Researcher: This site on geranylgeranylglyceryl phosphate synthase from Methanospirillum hungatei JF-1 mixes nonpolar side chains with charged groups and loop backbone. A binder has to cover the greasy parts without leaving polar groups cut off from both water and a partner. The starting design is a 63-residue minibinder with two helices.

Target: MHTKWKTWAHVTKLDPDKHLTEDEIAEIATSGTDALILSGTLNITKDNMSQLRDQVKEYGLPLVVEPAGPESVIFHGIDLLYVASVMNTSDARWIVGKHRDWAMNPDIVWEKVIPEAYIVLNPNSAVGRVTGADCGISAEEVAAYASIADHYFKFPIVYIEYSGMYGNPDIVKRAGEAIDHAVLYYGGGIDSAEKAAEMAKYADTIVVGNAVYEKGVKTLLETVQAVQ

Starting binder: MTDAEIEEMIREAQAELVVLQAQLARVQPIADGGDPAAQAEAKRLAGEVETTQEMINLLRRGF

Predicted complex (target, then binder):
């Protein structure tokens, strides 16, 4: 697993607080998606995170946890933990301060932790509002944040985060042109094969989440097929 | 940001949540009755309620 995640083209984000039937889970897990990201912001506990892990574990896909905070972190039975630092904020709490508080905990399995350089571009999202992210920056400024994240900080992931909004493909393209080593992730509003194919031109990995719940598993399958 | 500034952001979000929930409660019966404009407004308000709840959780527990 150490570097195998760098080749993923399509990953599916599942929320422990949202219901899926056994049939839906089976269809998602056999869709051709490269990995599952277990992630949610509301009502997430170690218990429901572990329950979702156990529901999907039999399918043998790589499992990633992307926790909104320390209370939803689990290490047992998962492959990787993605932890975000927001680049385009002036509030150091969301860059490193909360992470310092978390790191006072001796139980962290650092070998599983992959840091994400988040560039937050949806001003209406919870993360955008709470972090005070400068979501109105130009494509040129996004590329500069991506370059700093990759070349200076050595983040393994640069993640263009639009939450539930479909973003500007030119911004993603410009970010990709600015980095050399980091894997470029895109997440936000991919709810069709056409959108998946478009963002896959510019991002290394696309993340499909909300569409599973809002439009159903058939839509997810179409996004997987679009990037194969 | 200080602990006091975080608590102030939480209080502001909680106050906003109360307003949004009241607005949703007033529009929801009209939307349930089939009015398309009310249905669109109820969906928008439900999304704002959810976002505001997520903000409070991130402020309290997030990184």
């Amino acid at each position: 697993m150490h570097t195998k995640w760098k080749t993923w083209a399509h990953v599916t984000k599942l929320d422990p607080d949202k219901h899926l039937t056994e049939d839906e889970i089976a269809e998602i897990a056999t869709s051709g998606t490269d990995a599952l990201i277990l992630s949610g912001t509301l009502n997430i506990t170690k218990d429901n995170m572990s329950q979702l892990r156990d529901q999907v574990k039999e399918y043998g896909l790589p499992l990633v946890v992307e926790p909104a905070g320390p209370e939803s972190v689990i290490f047992h039975g998962i492959d990787l933990l993605y932890v975000a630092s927001v680049m385009n904020t002036s509030d150091a709490r969301w860059i490193v301060g909360k992470h310092r508080d978390w790191a006072m905990n001796p139980d962290i399995v650092w070998e599983k932790v992959i840091p994400e350089a988040y560039i937050v571009l949806n001003p209406n999202s919870a993360v955008g509002r709470v972090t005070g992210a400068d979501c109105g920056i130009s494509a040129e400024e996004v590329a500069a944040y991506a370059s700093i994240a990759d070349h200076y900080f050595k983040f393994p992931i640069v993640y263009i985060e639009y939450s539930g909004m479909y973003g500007n493909p030119d911004i993603v393209k410009r970010a990709g042109e600015a980095i050399d080593h980091a894997v470029l992730y895109y997440g936000g509003g991919i709810d069709s094969a056409e959108k998946a194919a478009e963002m896959a031109k510019y991002a290394d990995t696309i993340v499909v989440g909300n569409a599973v719940y809002e439009k159903g598993v058939k839509t997810l399958l179409e996004t997987v097929q679009a990037v194969q | 940001m200080t602990d006091a500034e975080i608590e102030e952001m939480i209080r502001e979000a909680q106050a906003e949540l109360v307003v949004l929930q009241a607005q949703l409660a007033r529009v929801q019966p009209i939307a349930d009755g089939g009015d398309p404009a009310a249905q669109a407004e109820a969906k928008r308000l439900a999304g704002e309620v959810e976002t505001t709840q997520e903000m409070i959780n991130l402020l309290r527990r997030g990184f």

Modeller: All the structures and binding effects here are computed, not measured. Each step is compared with the parent, the best design so far.

Researcher: Where does the binder's R61N variant stand relative to the starting design?

Modeller: Ahead in predicted binding, so it becomes the parent. Binder Arg61, at the end of helix 2, forms a salt bridge with target Glu71. Asparagine gives that up but still touches Glu71. A shorter, less flexible polar side chain may cost less to hold in place.

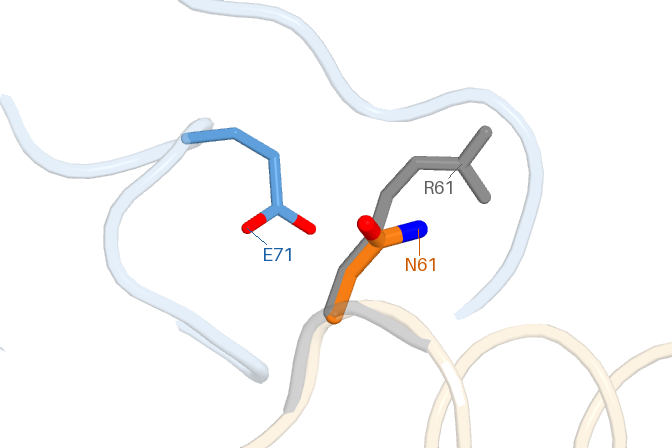
R61N beside target Glu71, with the old side chain gray, the new one orange and the target blue. The close-ups each come from a single predicted structure, whose polar contacts are dashed; a bond that most other predictions lack is treated as absent in the text.

Researcher: Predict the consequence of Q23E for target engagement.

Modeller: No real change is expected, and the parent stays. Neither glutamine nor glutamate at this helix 1 position keeps in contact with the target.

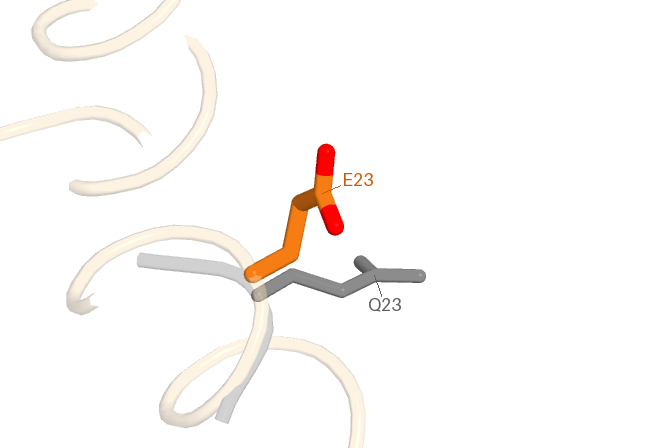
Q23E, with no target residue near enough to draw.

Researcher: What's the likely effect of M1H with F63N?

Modeller: A large predicted loss in binding. Phe63, the binder's last residue, nestles among target Pro67, Ala68, Gly69, Pro70, Val83, Lys98 and Trp102. Asparagine hydrogen-bonds to the backbone of Ala68 and Gly69 but loses most of that packing. At the binder's other end, His1 adds a hydrogen bond to target Asp91. Losing the ring is a plausible cause, though the mutations are not separated.

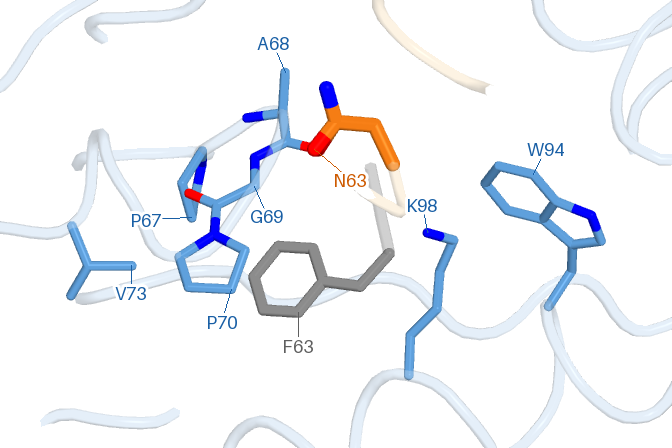
F63N with target residues including Pro67, Ala68, Gly69, Pro70 and Lys98.

Researcher: Does binding rise after Q53M with G62D?

Modeller: No, it is predicted to fall. Binder position 53, in helix 2, rests against target Leu42 either way. In the binder's tail, Gly62 only grazes the target, whereas Asp62 meets target Pro70. Neighbouring binder Phe63 loses its backbone hydrogen bond with target Ala68 and its contact with Lys98. The tail may need glycine's flexibility, but either mutation could be responsible.

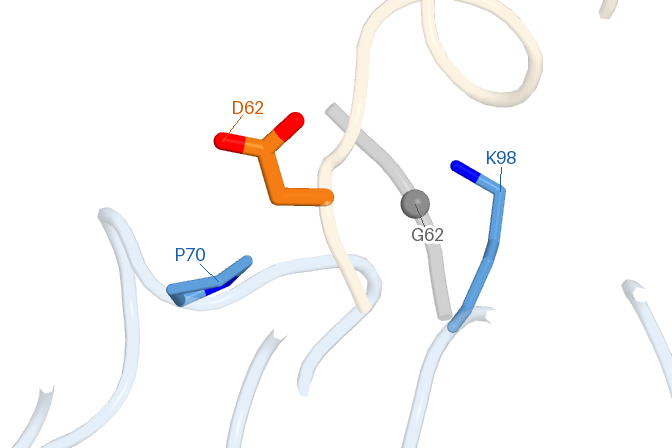
G62D near target Pro70 and Lys98, with the old binder overlaid on the new pose.

Researcher: Where does N61L stand against the parent?

Modeller: Behind it in predicted binding. Leucine still touches target Glu71, and binder Leu59 and Phe63 gain contacts with target Lys98 and His99 respectively, so the contacts don't explain the loss. Since asparagine beats both arginine and leucine, I infer that a compact polar group suits this spot beside a carboxylate.

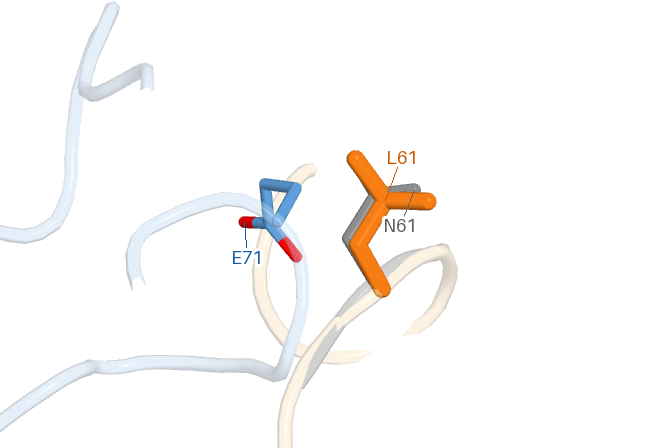
N61L beside target Glu71.

Researcher: What would L58V together with N61L do to engagement?

Modeller: Much weaker engagement is predicted. Binder Leu58, in helix 2, spans target Thr41, Ala126, Val127 and Val130, while the shorter valine reaches only Val127 and Val130. Binder Leu61 now lies against target Pro67 and Gly69, and binder Phe63 loses its hold on target Ala68. N61L alone costs less, which suggests that shortening residue 58 adds to the damage.

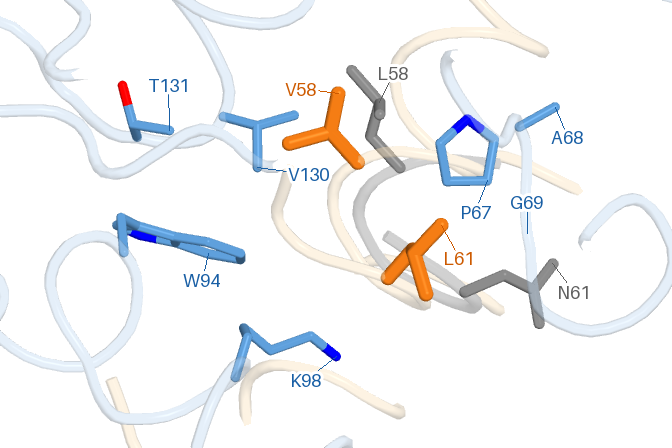
L58V and N61L with target residues including Pro67, Gly69 and Val130.

Researcher: What's the likely effect of E50R?

Modeller: No real change in modelled binding. Binder Glu50, in helix 2, just brushes target Lys18 and Leu42. Arginine leans on Leu42 and forms salt bridges with target Asp15 and Asp17, but brings its positive charge near Lys18. Meanwhile, binder Met1 and Asp3 lose polar contacts around target Arg93. The gains and losses may cancel.

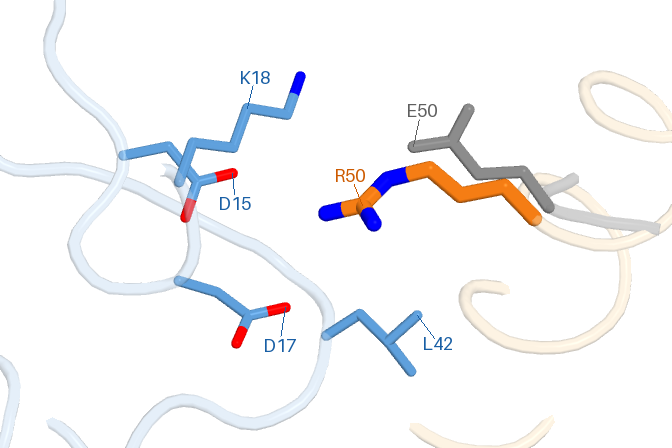
E50R with target Asp15, Asp17, Lys18 and Leu42.

Researcher: Determine whether binding rises after M1Y.

Modeller: No, computed binding falls, so the parent still carries only R61N. The binder's first residue hydrogen-bonds to target Asp91 and Arg93 through its backbone, and tyrosine's ring adds no steady contact. Binder Ile6 also comes away from Arg93, which may contribute.

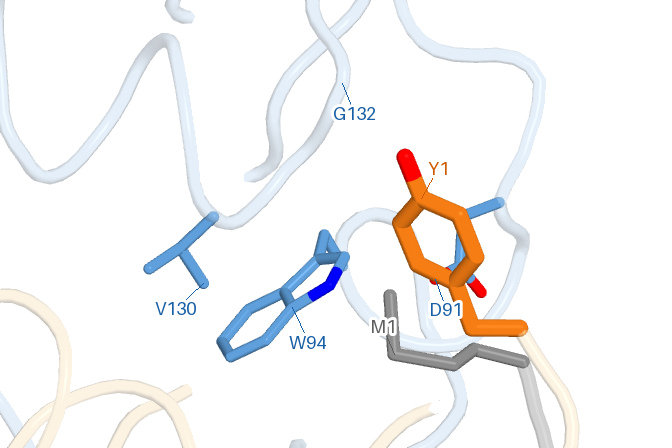
M1Y with target Asp91, Trp94, Val130 and Gly132.

Researcher: How does Q23E with N57V compare with the parent?

Modeller: It comes out ahead in predicted binding, and both mutations are carried forward. Binder Asn57, in helix 2, hydrogen-bonds to the backbone of target Thr41, whereas valine packs against that residue. Binder Asn61 loses touch with target Glu71. Q23E makes no steady contact and is neutral alone, so N57V probably supplies the gain, perhaps because valine sheds water more cheaply than an amide.

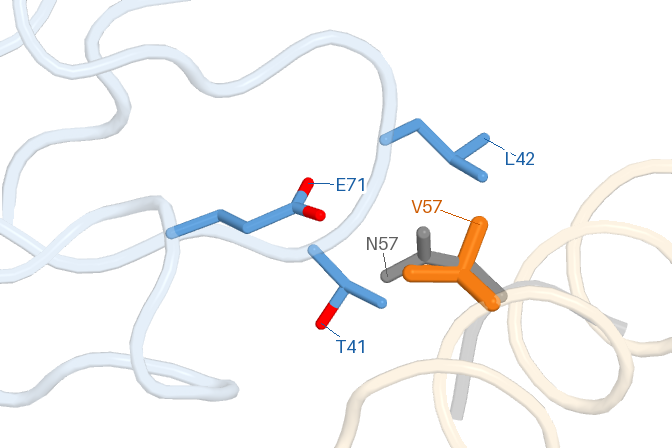
N57V with target Thr41, Leu42 and Glu71.

Researcher: Predict the consequence of E54Q with R60Y.

Modeller: Weaker engagement is expected. Both sit in helix 2, where position 54 still lies against target Thr41 and Leu42, and position 60 still hardly reaches target Lys98. Binder Asn61 gains a hydrogen bond to target Glu71, but binder Leu58 loses target Val127 and binder Phe63 trades target Lys98 for His99. These shifts may matter, though neither mutation can be singled out.

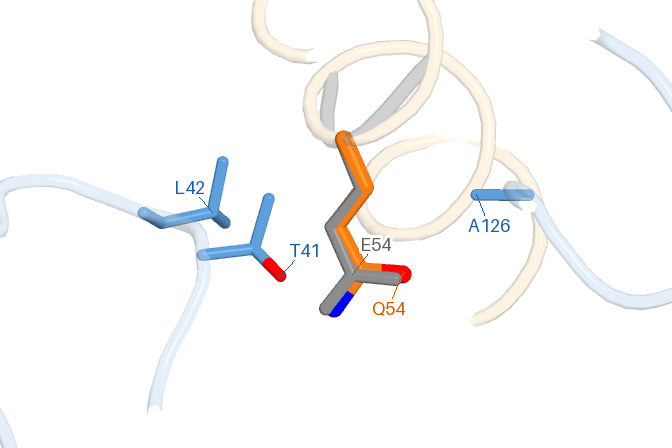
E54Q with target Thr41, Leu42 and Ala126.

Researcher: What's the likely effect of L58S?

Modeller: A predicted loss in binding. Of leucine's partners on the target, serine keeps only Val130. A small hydroxyl side chain presumably leaves this largely nonpolar patch poorly covered.

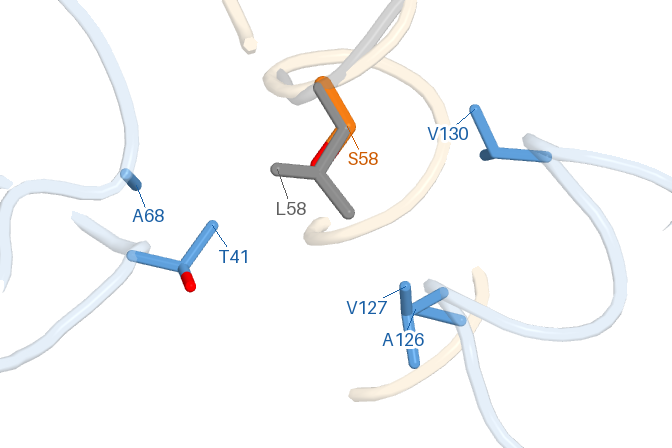
L58S with target Thr41, Ala68, Ala126, Val127 and Val130.

Researcher: Does binding rise after L58I?

Modeller: No, it is predicted to stay about flat, and leucine is retained. Isoleucine keeps target Ala126 and Val130 and exchanges Thr41 and Val127 for Trp94. Taken with valine and serine, this suggests that nonpolar bulk matters more here than exact shape.

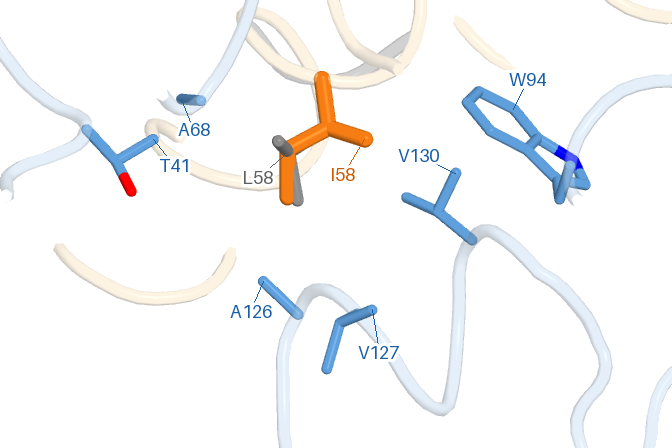
L58I with target residues including Thr41, Trp94, Ala126, Val127 and Val130.

Researcher: Where does A46E stand relative to the parent?

Modeller: About level in predicted binding, so it is not kept. Neither side chain at this helix 2 position makes lasting contact with the target, and the added charge probably stays in water.

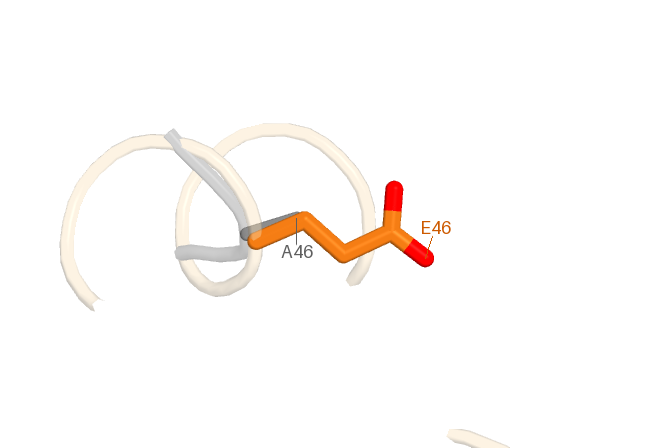
A46E, with no target residue close enough to show.

Researcher: What would I6W with G62V do to engagement?

Modeller: Modelled engagement is weaker. In helix 1, binder Ile6 touches target Arg93, and tryptophan extends that contact to Trp94 and Lys98. Binder Val62 meets target Asp101, while binder Phe63 loses its packing and backbone hydrogen bond with target Ala68. That bond disappears in both variants that replace Gly62, hinting at a disturbed tail, but each carries another mutation.

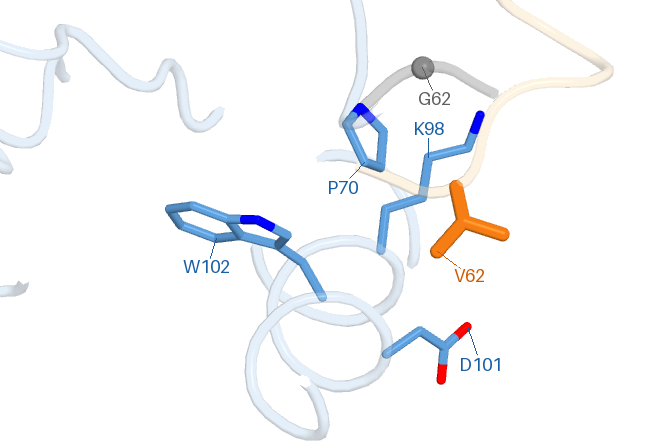
G62V near target Pro70, Lys98, Asp101 and Trp102, with the old binder overlaid on the new pose.

Researcher: What's the likely effect of I6V?

Modeller: A slight gain in predicted binding, making this the parent. The smaller valine still rests on target Arg93, and the backbone of binder Gly62 gains a hydrogen bond to target Lys98. The contacts don't show how trimming residue 6 would bring that about.

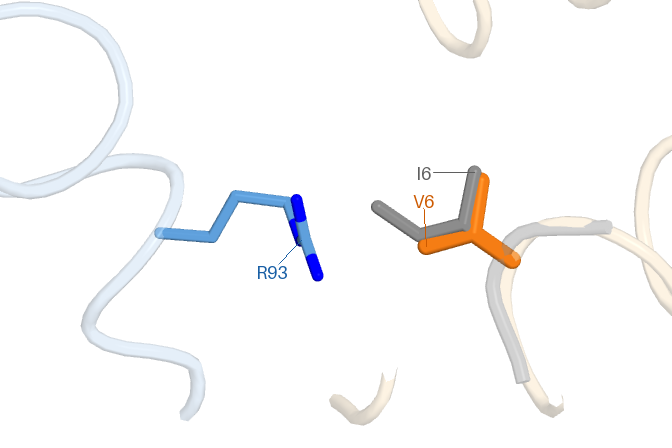
I6V beside target Arg93.

Researcher: Which design is best overall?

Modeller: The one carrying I6V, Q23E, N57V and R61N. Its predicted binding is far better than the starting design's, and its interface is modelled with confidence.

Final binder: MTDAEVEEMIREAQAELVVLQAELARVQPIADGGDPAAQAEAKRLAGEVETTQEMIVLLRNGF

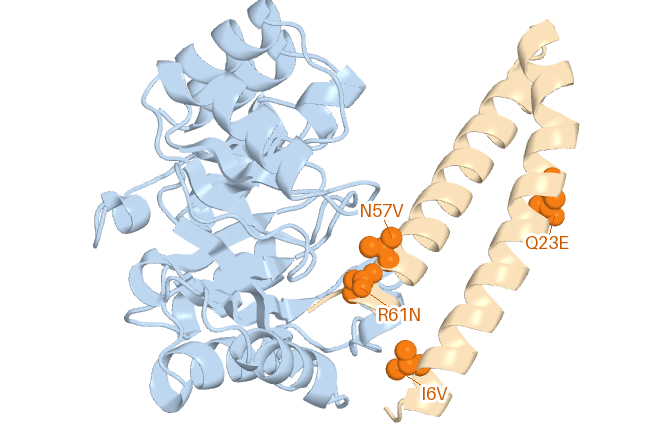
The final complex, with the target pale blue, the binder pale orange and side chains that differ from the start as orange spheres.

Researcher: What does this target want from a binder?

Modeller: The predictions favor a largely nonpolar face on helix 2. Binder Thr51, Met55, Leu58 and Leu59 cover the target helix from Ala126 to Val130, with leucine or isoleucine preferred at 58. Binder Gln53, Glu54 and Val57 cover target Thr41 and Leu42, with valine apparently better than asparagine at 57. Beyond them, the favored arrangement is a compact polar residue at 61, glycine at 62, and an aromatic ring at 63 against the target's Pro67 to Pro70 loop and Trp102.

In helix 1, binder Asp3 and Glu16 pair with target Arg93 and Arg129 respectively, and valine suffices at 6. Just before that helix, the Met1 backbone bonds to target Asp91 and Arg93.

The predictions argue against a small residue at 58, leucine at 61 and tyrosine at 1. They also caution against replacing Gly62 or Phe63, though that evidence comes only from paired mutations. Overall, they favor preserving close nonpolar packing over simply adding salt bridges or hydrogen bonds.